# Fitting a nanobody to the helices of SdhE

How do you grip a helical surface where greasy methionines and leucines lie beside lysines, glutamines and serines? A binder has to cover the hydrophobic side chains while leaving each polar group with water or a new partner. That is the problem posed by our target, the FAD assembly factor SdhE from Candidatus Endolissoclinum faulkneri.

Here is the target: MTKALEARKKQLRYRSTHTGSKDTELILGQFANKHLESLGESDLDKYEHLLNIEHNLLYRLITNKKIPDKELDTSVLQMLRMLTLNCIK

And here is the starting nanobody: EVQLVESGGGLVQAGGSLRLSCAASGFTISDALPYWYRQAPGKEREWVAAINPDDLTAYADSVKGRFTISRDNSKNTVYLQMNSLKPEDTAVYYCNVDQWRGIPDVTSYWGQGTQVTVSS

Predicted starting complex, target first:
């Protein structure tokens, strides 16, 4: 179990820094640096779900340009949205 | 010298309330990103709440609806209002503030913690 969780976090960390967009990578990278190691499986599921959505929608959600659907309005999205001011000029 | 000093912890019966304070000195919290964390004996430290410079807040699922993070920039202080406390909330609560100067240039400050004990 612990090895599988570590591998999952490593994959998610890689995905956080390889999204293909500068602003999204800054925000996701800082989230991963601060929080990823302390997330439980439920929160990792929420984060992975966000990483799986279409890139432009993800960007608008995390930069506060779109109100999230209830499914996406999670503590993980809220944490990501908090970093926008500090990561994007 | 930067300091974060937590206060307001103590012993409370289940269902009760406490308000924690984190007074900052040596830097200004208005531009920073304050967090509350907690650590129960034998467990890893876990995130509880955060507030950003725009007063956007976020909470761990285990405390959502019961805890409220806030700040008073004029007093350079961050608060955690804890209501409907449960024995499971027993932990040392830590104030953590991230001061950002650019990515990845962040300095993270930690307080020494304040004990919260919730009796059944």
């Amino acid at each position: 179990m612990t090895k599988a969780l570590e591998a999952r976090k490593k994959q998610l960390r890689y995905r956080s820094t390889h999204t293909g967009s500068k602003d999204t990578e800054l925000i996701l990278g800082q989230f991963a640096n601060k929080h990823l190691e302390s997330l439980g499986e439920s929160d990792l599921d929420k984060y992975e779900h966000l990483l799986n959505i279409e890139h432009n929608l993800l960007y608008r959600l995390i930069t506060n340009k779109k109100i999230p659907d209830k499914e996406l309005d999670t503590s993980v999205l809220q944490m990501l949205r908090m970093l926008t001011l500090n990561c994007i000029k | 010298e930067v300091q974060l000093v937590e206060s307001g912890g103590g012993l409370v019966q289940a269902g009760g309330s406490l308000r924690l304070s984190c007074a900052a000195s040596g830097f200004t919290i208005s531009d920073a990103l304050p967090y509350w964390y907690r650590q129960a004996p034998g467990k890893e430290r876990e995130w509880v709440a955060a507030i950003n410079p725009d007063d956007l807040t976020a909470y761990a699922d285990s405390v959502k609806g019961r805890f409220t993070i806030s700040r008073d920039n004029s007093k350079n202080t961050v608060y955690l209002q804890m209501n409907s406390l449960k024995p499971e909330d027993t932990a040392v609560y830590y104030c953590n503030v991230d001061q950002w100067r650019g990515i990845p240039d962040v300095t993270s400050y930690w307080g020494q913690g304040t004990q919260v004990t919730v009796s059944s």

Numbering runs sequentially along each chain and follows no antibody scheme. All structures and outcomes here are computed predictions, untested by experiment.

## CDR2 and the helix around Met82

Trial 1 is A50Y/L56I. With these changes introduced, the predicted affinity for the target falls sharply. In the starting binder's CDR2, Ala50 rests against the target's Met82, and Leu56 against its Arg81 and Met82. The variant cannot be placed reliably on the target. A tyrosine ring may not fit where a methyl group sat, though the branching of isoleucine could also matter.

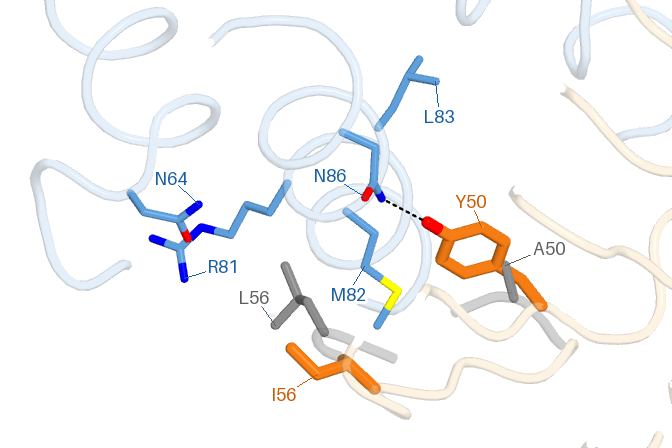
A50Y/L56I near the target's Arg81, Met82 and Leu83, with old side chains in gray, new ones in orange and target residues in blue. Here and below, any dashes link polar atoms that lie close in one sampled model; the text counts only contacts that most of the models share.

In trial 2, the binder with A58W is predicted to fall far short of the best design so far, still the starting one. Ala58, also in CDR2, lies against the target's Gln78 and Met82, and with tryptophan no convincing complex forms. This change stands alone, so we can reasonably infer that an indole is too bulky this close to the helix.

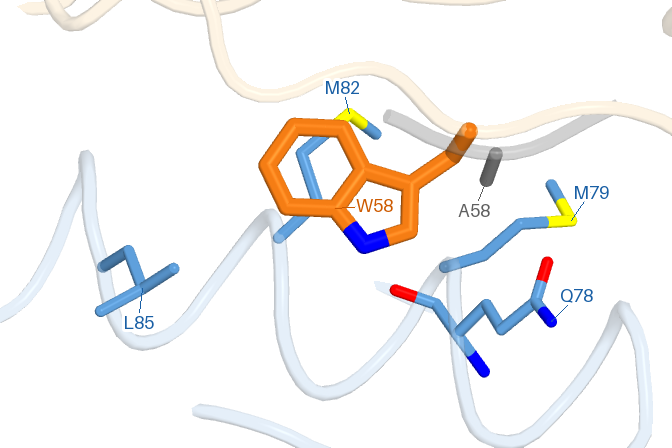
A58W beside the target's Gln78, Met79, Met82 and Leu85.

For trial 3, D31Y/A50Y, the affinity prediction is steeply down. Asp31 in CDR1 only grazes the target's Asn86, while the binder's Ala50 sits on the target's Met82. The variant has no dependable pose. Two losses now share Tyr50, which casts suspicion on it without isolating it.

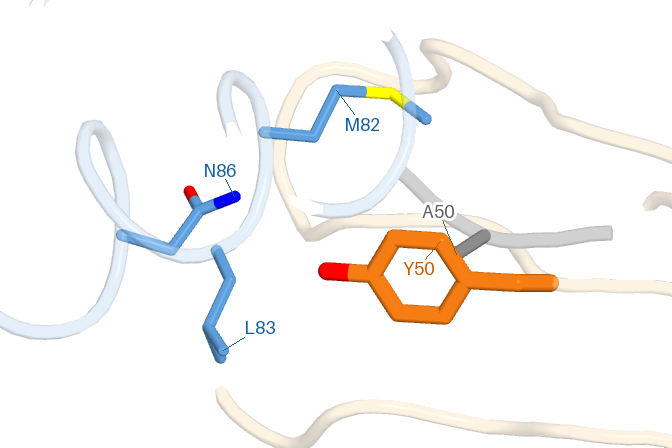
A50Y with the target's Met82, Leu83 and Asn86.

Trial 4 introduces A50W/A58T, and the modelled affinity drops a long way. Both alanines touch the target's Met82, and with both enlarged, the binder's placement becomes uncertain. Crowding is again plausible, but we cannot divide the blame. We keep the starting design.

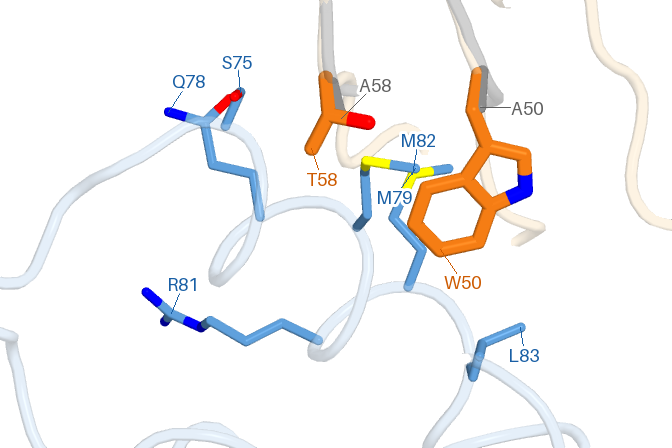
A50W/A58T laid onto the earlier design's pose, near the target's Gln78, Met79 and Met82.

## The loop edges near Asn86 and Gln30

In trial 5, the binder with D31G/P53A is predicted to outbind the best design so far. Position 31 brushes the target's Asn86 both before and after. In CDR2, Pro53 leans on the target's Leu85, whereas Ala53 gives that up and just reaches Asn86. These contacts do not explain the gain, although both changes could let the loops settle more freely. We carry both forward.

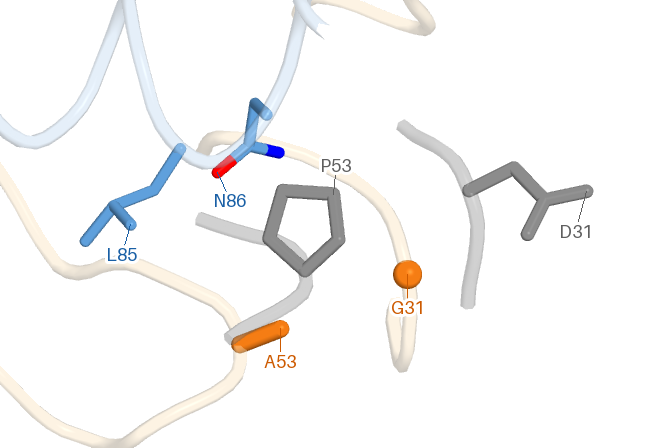
D31G/P53A beside the target's Leu85 and Asn86.

For trial 6, P104L, the affinity prediction is up. Pro104 in CDR3 hardly meets the target's Gln30, and leucine only skims Leu26 and Gln30. But look at the rest of the binder: Trp47 now rests on the target's Ser38, the Ile103 backbone hydrogen-bonds to its Gln30, and Ser108 hydrogen-bonds to its Lys34. Releasing proline's backbone constraint may let other residues seat better. Leu104 stays.

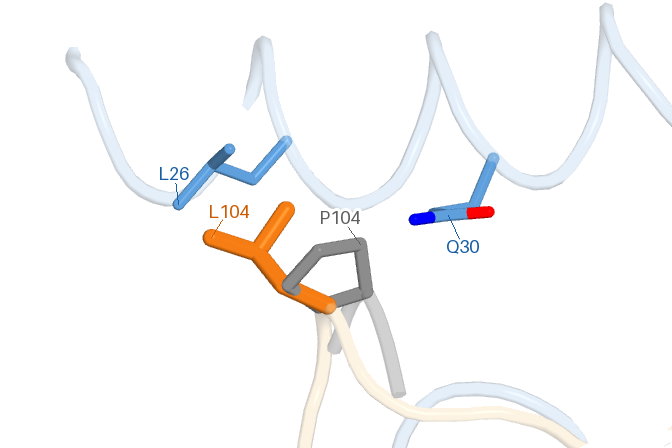
P104L with the target's Leu26 and Gln30.

## CDR1 against Lys34 and His35

Trial 7 introduces Y35S, and the computed affinity plunges. Tyr35 in CDR1 lies against the target's Lys34 and His35 and hydrogen-bonds to the histidine. Serine keeps a hydroxyl but has neither the reach nor the broad face of the ring, which may be why no reliable pose emerges.

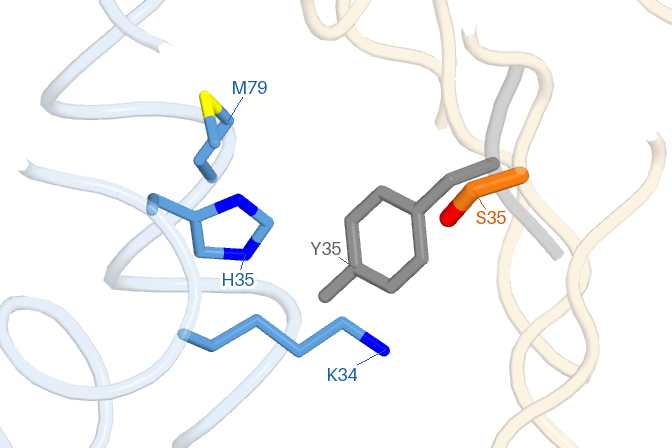
Y35S near the target's Lys34, His35 and Met79.

In trial 8, the binder with Y35Q/L56Q is expected to bind far more weakly than the best design so far. It loses the same ring from the target's Lys34 and His35, along with a leucine that by now only brushes Met82, and its position is uncertain. Glutamine's hydrogen-bonding amide may be a poor substitute for an aromatic surface, though the second change clouds that inference.

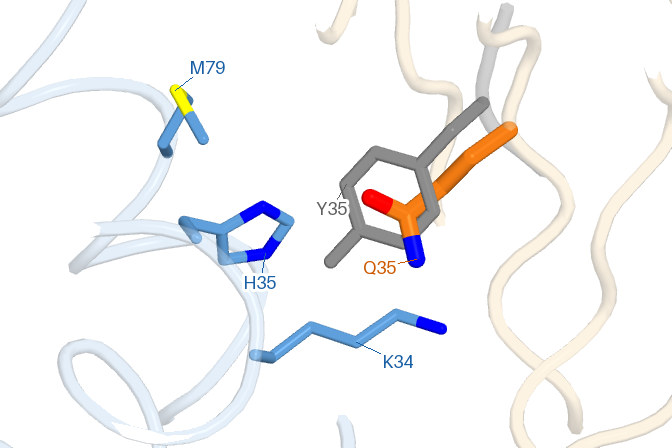
Y35Q near the target's Lys34, His35 and Met79.

## CDR2 along the stretch from Ser75 to Met82

For trial 9, A58P, the affinity prediction moves up. By this stage the binder's Ala58 rests only on the target's Ser75, and proline extends that contact to Gln78, Met79 and Met82. The nearby binder residue Leu56 also settles onto Gln78 and Met82. Proline's compact ring seems to add nonpolar surface where tryptophan could not fit, and it may steady the backbone. The gain comes despite two lost hydrogen bonds, from the binder's Tyr35 and Ser108 to the target's His35 and Lys34, respectively. We keep Pro58.

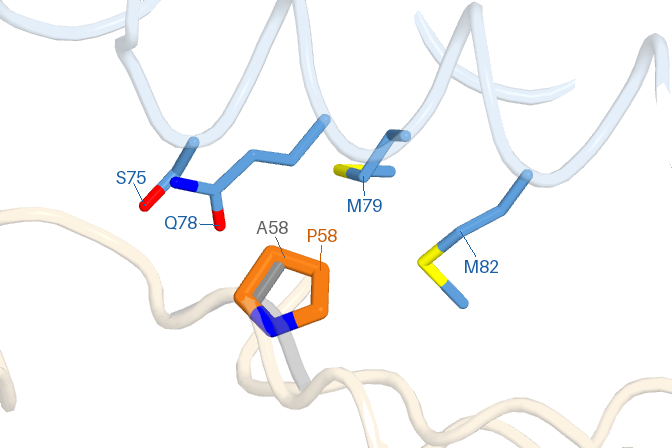
A58P against the target's Ser75, Gln78, Met79 and Met82.

## The aromatic contacts of CDR3 and CDR1

Trial 10 introduces W100Y/I103L, and the predicted affinity holds steady. In CDR3, Trp100 spans the target's Gln30, Leu83, Asn86 and Cys87, of which tyrosine keeps Leu83 and Cys87. Leu103 preserves isoleucine's contacts with the target's Leu26, Ile27, Gln30 and Cys87, including the backbone hydrogen bond, and adds Leu83. The binder's Leu104 also closes onto Leu26 and Gln30. Similar chemistry appears to do a similar job, and neither change is adopted.

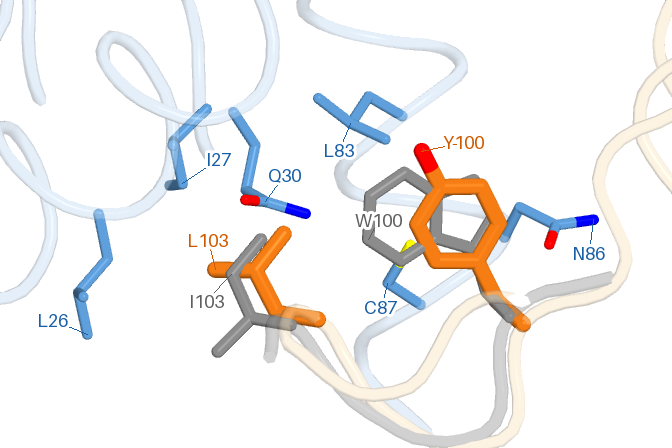
W100Y/I103L among the target's Leu26, Ile27, Gln30, Leu83, Asn86 and Cys87.

In trial 11, the binder with Y35G/D98N is predicted to trail the best design so far by a wide margin. Tyr35 and the CDR3 residue Asp98 both press on the target's Lys34, and the aspartate forms a salt bridge with it. The variant loses the ring and the negative charge together, and yields no trustworthy pose. We cannot tell what the charge alone is worth.

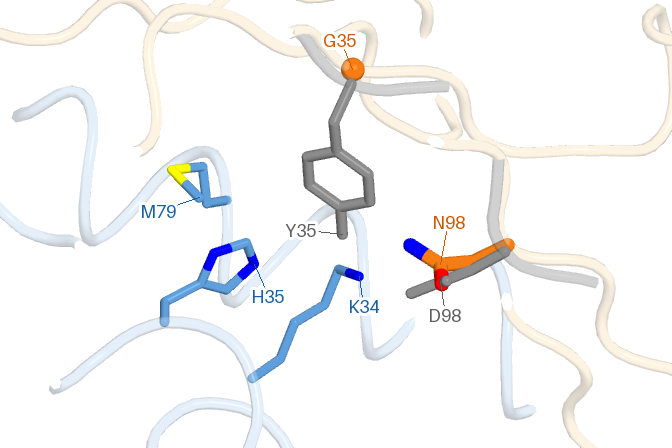
Y35G/D98N laid onto the earlier design's pose, with the target's Lys34, His35 and Met79.

For trial 12, W100Y alone, the affinity prediction is essentially flat. Tyrosine again holds the target's Leu83 and Cys87 while letting go of Gln30 and Asn86. The binder's Leu104 picks up the target's Leu26, and its Ile103 slips off the target's Ile27. A smaller aromatic ring appears sufficient, but with no gain, Trp100 remains.

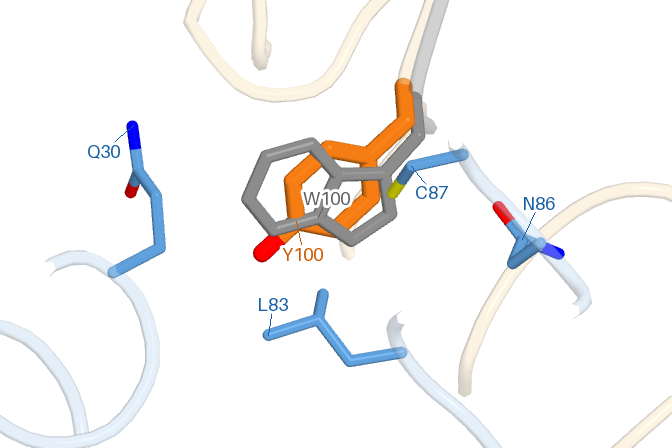
W100Y with the target's Gln30, Leu83, Asn86 and Cys87.

Trial 13 introduces Y35S/P58Y, and the modelled affinity falls steeply. One change takes the ring away from the target's Lys34 and His35. The other puts a large ring where proline fits against its Ser75, Gln78, Met79 and Met82. No clear pose results. Y35S was already very costly alone, so any crowding by Tyr58 remains conjecture.

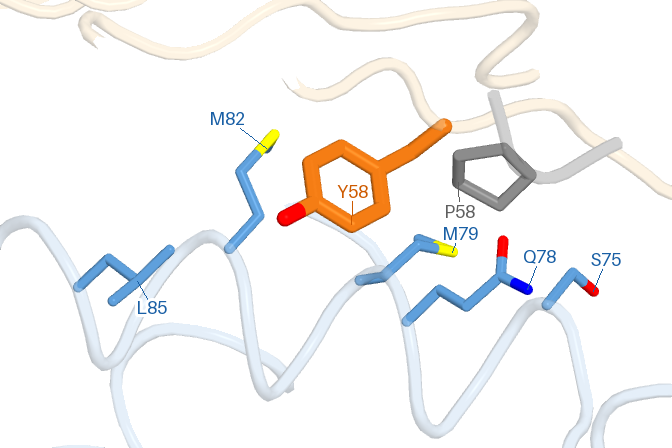
P58Y beside the target's Ser75, Gln78, Met79 and Met82.

In trial 14, the binder with G31S/W100Q is predicted to underperform the best design so far. Ser31, like glycine, only grazes the target's Asn86. Gln100 retains just the target's Cys87 from tryptophan's broad footprint, and the binder's Ile103 loses its packing against the target's Gln30. Since tyrosine held Leu83 and was tolerated, lost aromatic surface is the likelier cause, though serine may contribute.

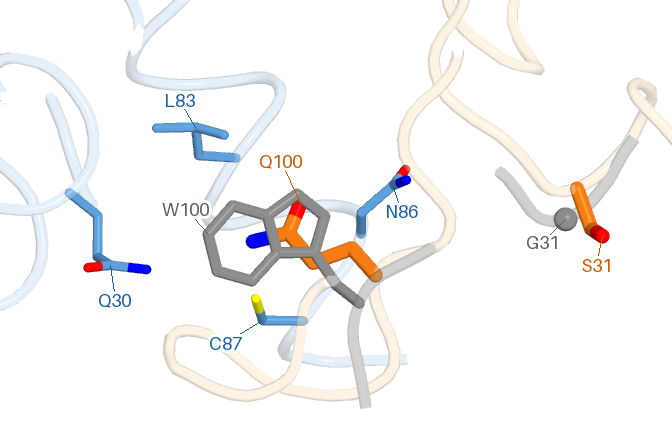
G31S/W100Q with the target's Gln30, Leu83, Asn86 and Cys87.

For trial 15, Y35G alone, the affinity prediction is far down. Where tyrosine lies against the target's Lys34 and His35, glycine makes no lasting contact. Removing this side chain is therefore enough for a large loss, even with the binder's Asp98 intact. Its hydrogen bond had already gone in trial 9, so the ring's packing is probably what counts.

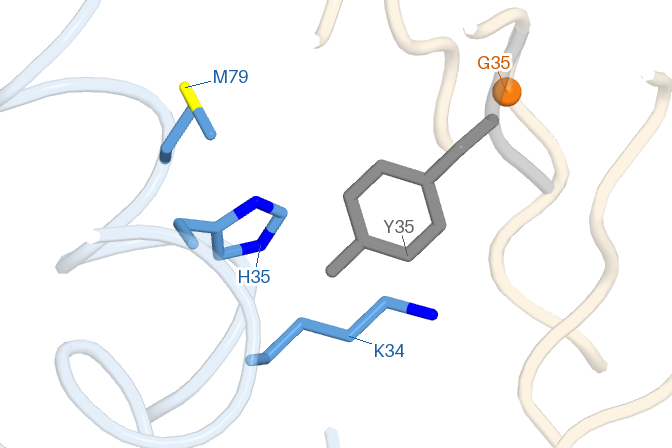
Y35G near the target's Lys34, His35 and Met79.

## The rim formed by CDR1 and CDR2

Trial 16 introduces G31D, restoring the original residue, and the computed affinity stays about level. A glancing contact with the target's Asn86 gives way to one with its Lys89. This hints that P53A supplied the gain in trial 5, although the binder has changed since then. Gly31 stays.

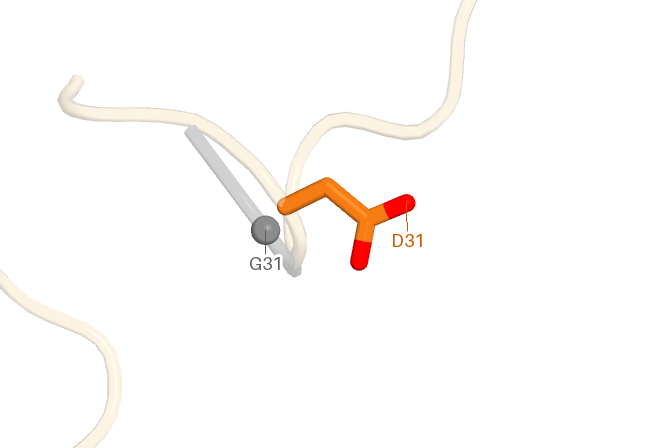
G31D, with no target residue close enough to be drawn.

In trial 17, the binder with G31M/L56Y is predicted to bind much more weakly than the best design so far. Met31 finds no steady partner in place of the target's Asn86. Tyr56 keeps leucine's contacts with the target's Gln78 and Met82 and adds Arg81, while the binder's Tyr35, Ala50 and Asn52 make new interactions with that methionine. Meanwhile, the binder's Leu33 leaves the target's Asn86, and its framework residues Tyr37 and Arg45 lose their hold on the target's Ser38. The binder may be tipping toward one helix at the expense of another, but we cannot say which change is responsible.

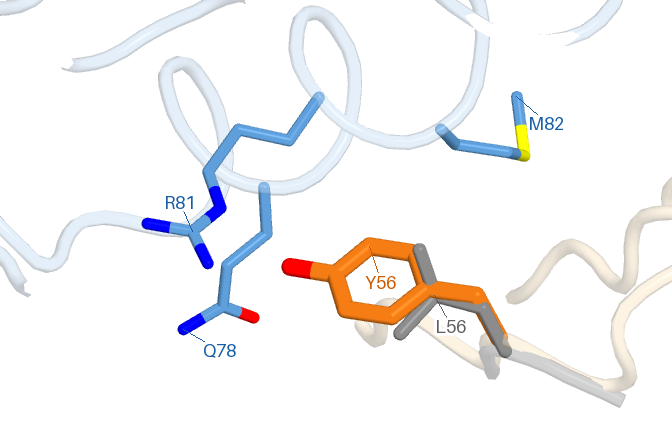
L56Y with the old binder laid onto the new pose, beside the target's Gln78, Arg81 and Met82.

## The whole interface

The best design overall comes from trial 9 and carries D31G/P53A/A58P/P104L. It is predicted to bind far better than the start, with a confidently modelled interface.

Here is its sequence: EVQLVESGGGLVQAGGSLRLSCAASGFTISGALPYWYRQAPGKEREWVAAINADDLTPYADSVKGRFTISRDNSKNTVYLQMNSLKPEDTAVYYCNVDQWRGILDVTSYWGQGTQVTVSS

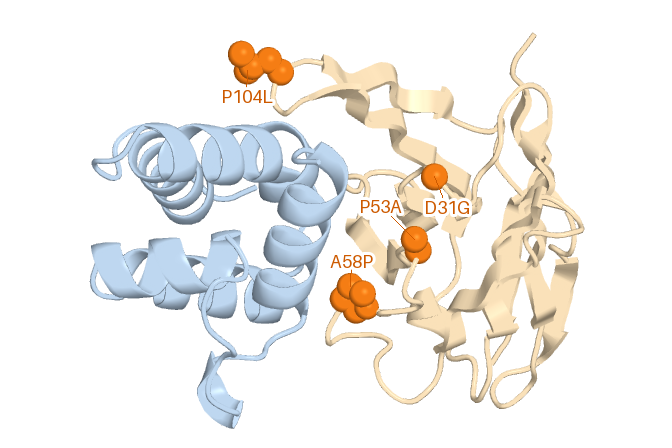
The final complex, with the target in pale blue, the binder in pale orange and the side chains changed by D31G/P53A/A58P/P104L as orange spheres.

So what does this target want? At its Lys34 and His35, the predictions favor the binder's Tyr35, with Asn96 and Asp98 alongside as polar partners for the lysine. Along the target helix bearing Met82, they favor compact side chains: proline at binder position 58 and probably alanine at 50. Over the target's Leu83 and Cys87, they favor an aromatic ring at binder position 100, either tryptophan or tyrosine, with isoleucine or leucine at 103 reaching the target's Leu26 and Ile27.

At the loop edges, the predictions prefer leucine to proline at 104, and probably alanine to proline at 53, while glycine and aspartate serve about equally at 31. The framework contributes too, though no trial varies it: Tyr37, Arg45 and Trp47 gather around the target's Ser38, and Asp61 pairs with its Lys46.

The predictions argue most clearly against stripping the ring from position 35 or forcing tryptophan into 58. With less certainty, since these came in pairs, they also disfavor large rings at 50, glutamine at 100, and enlarging 31 and 56 together.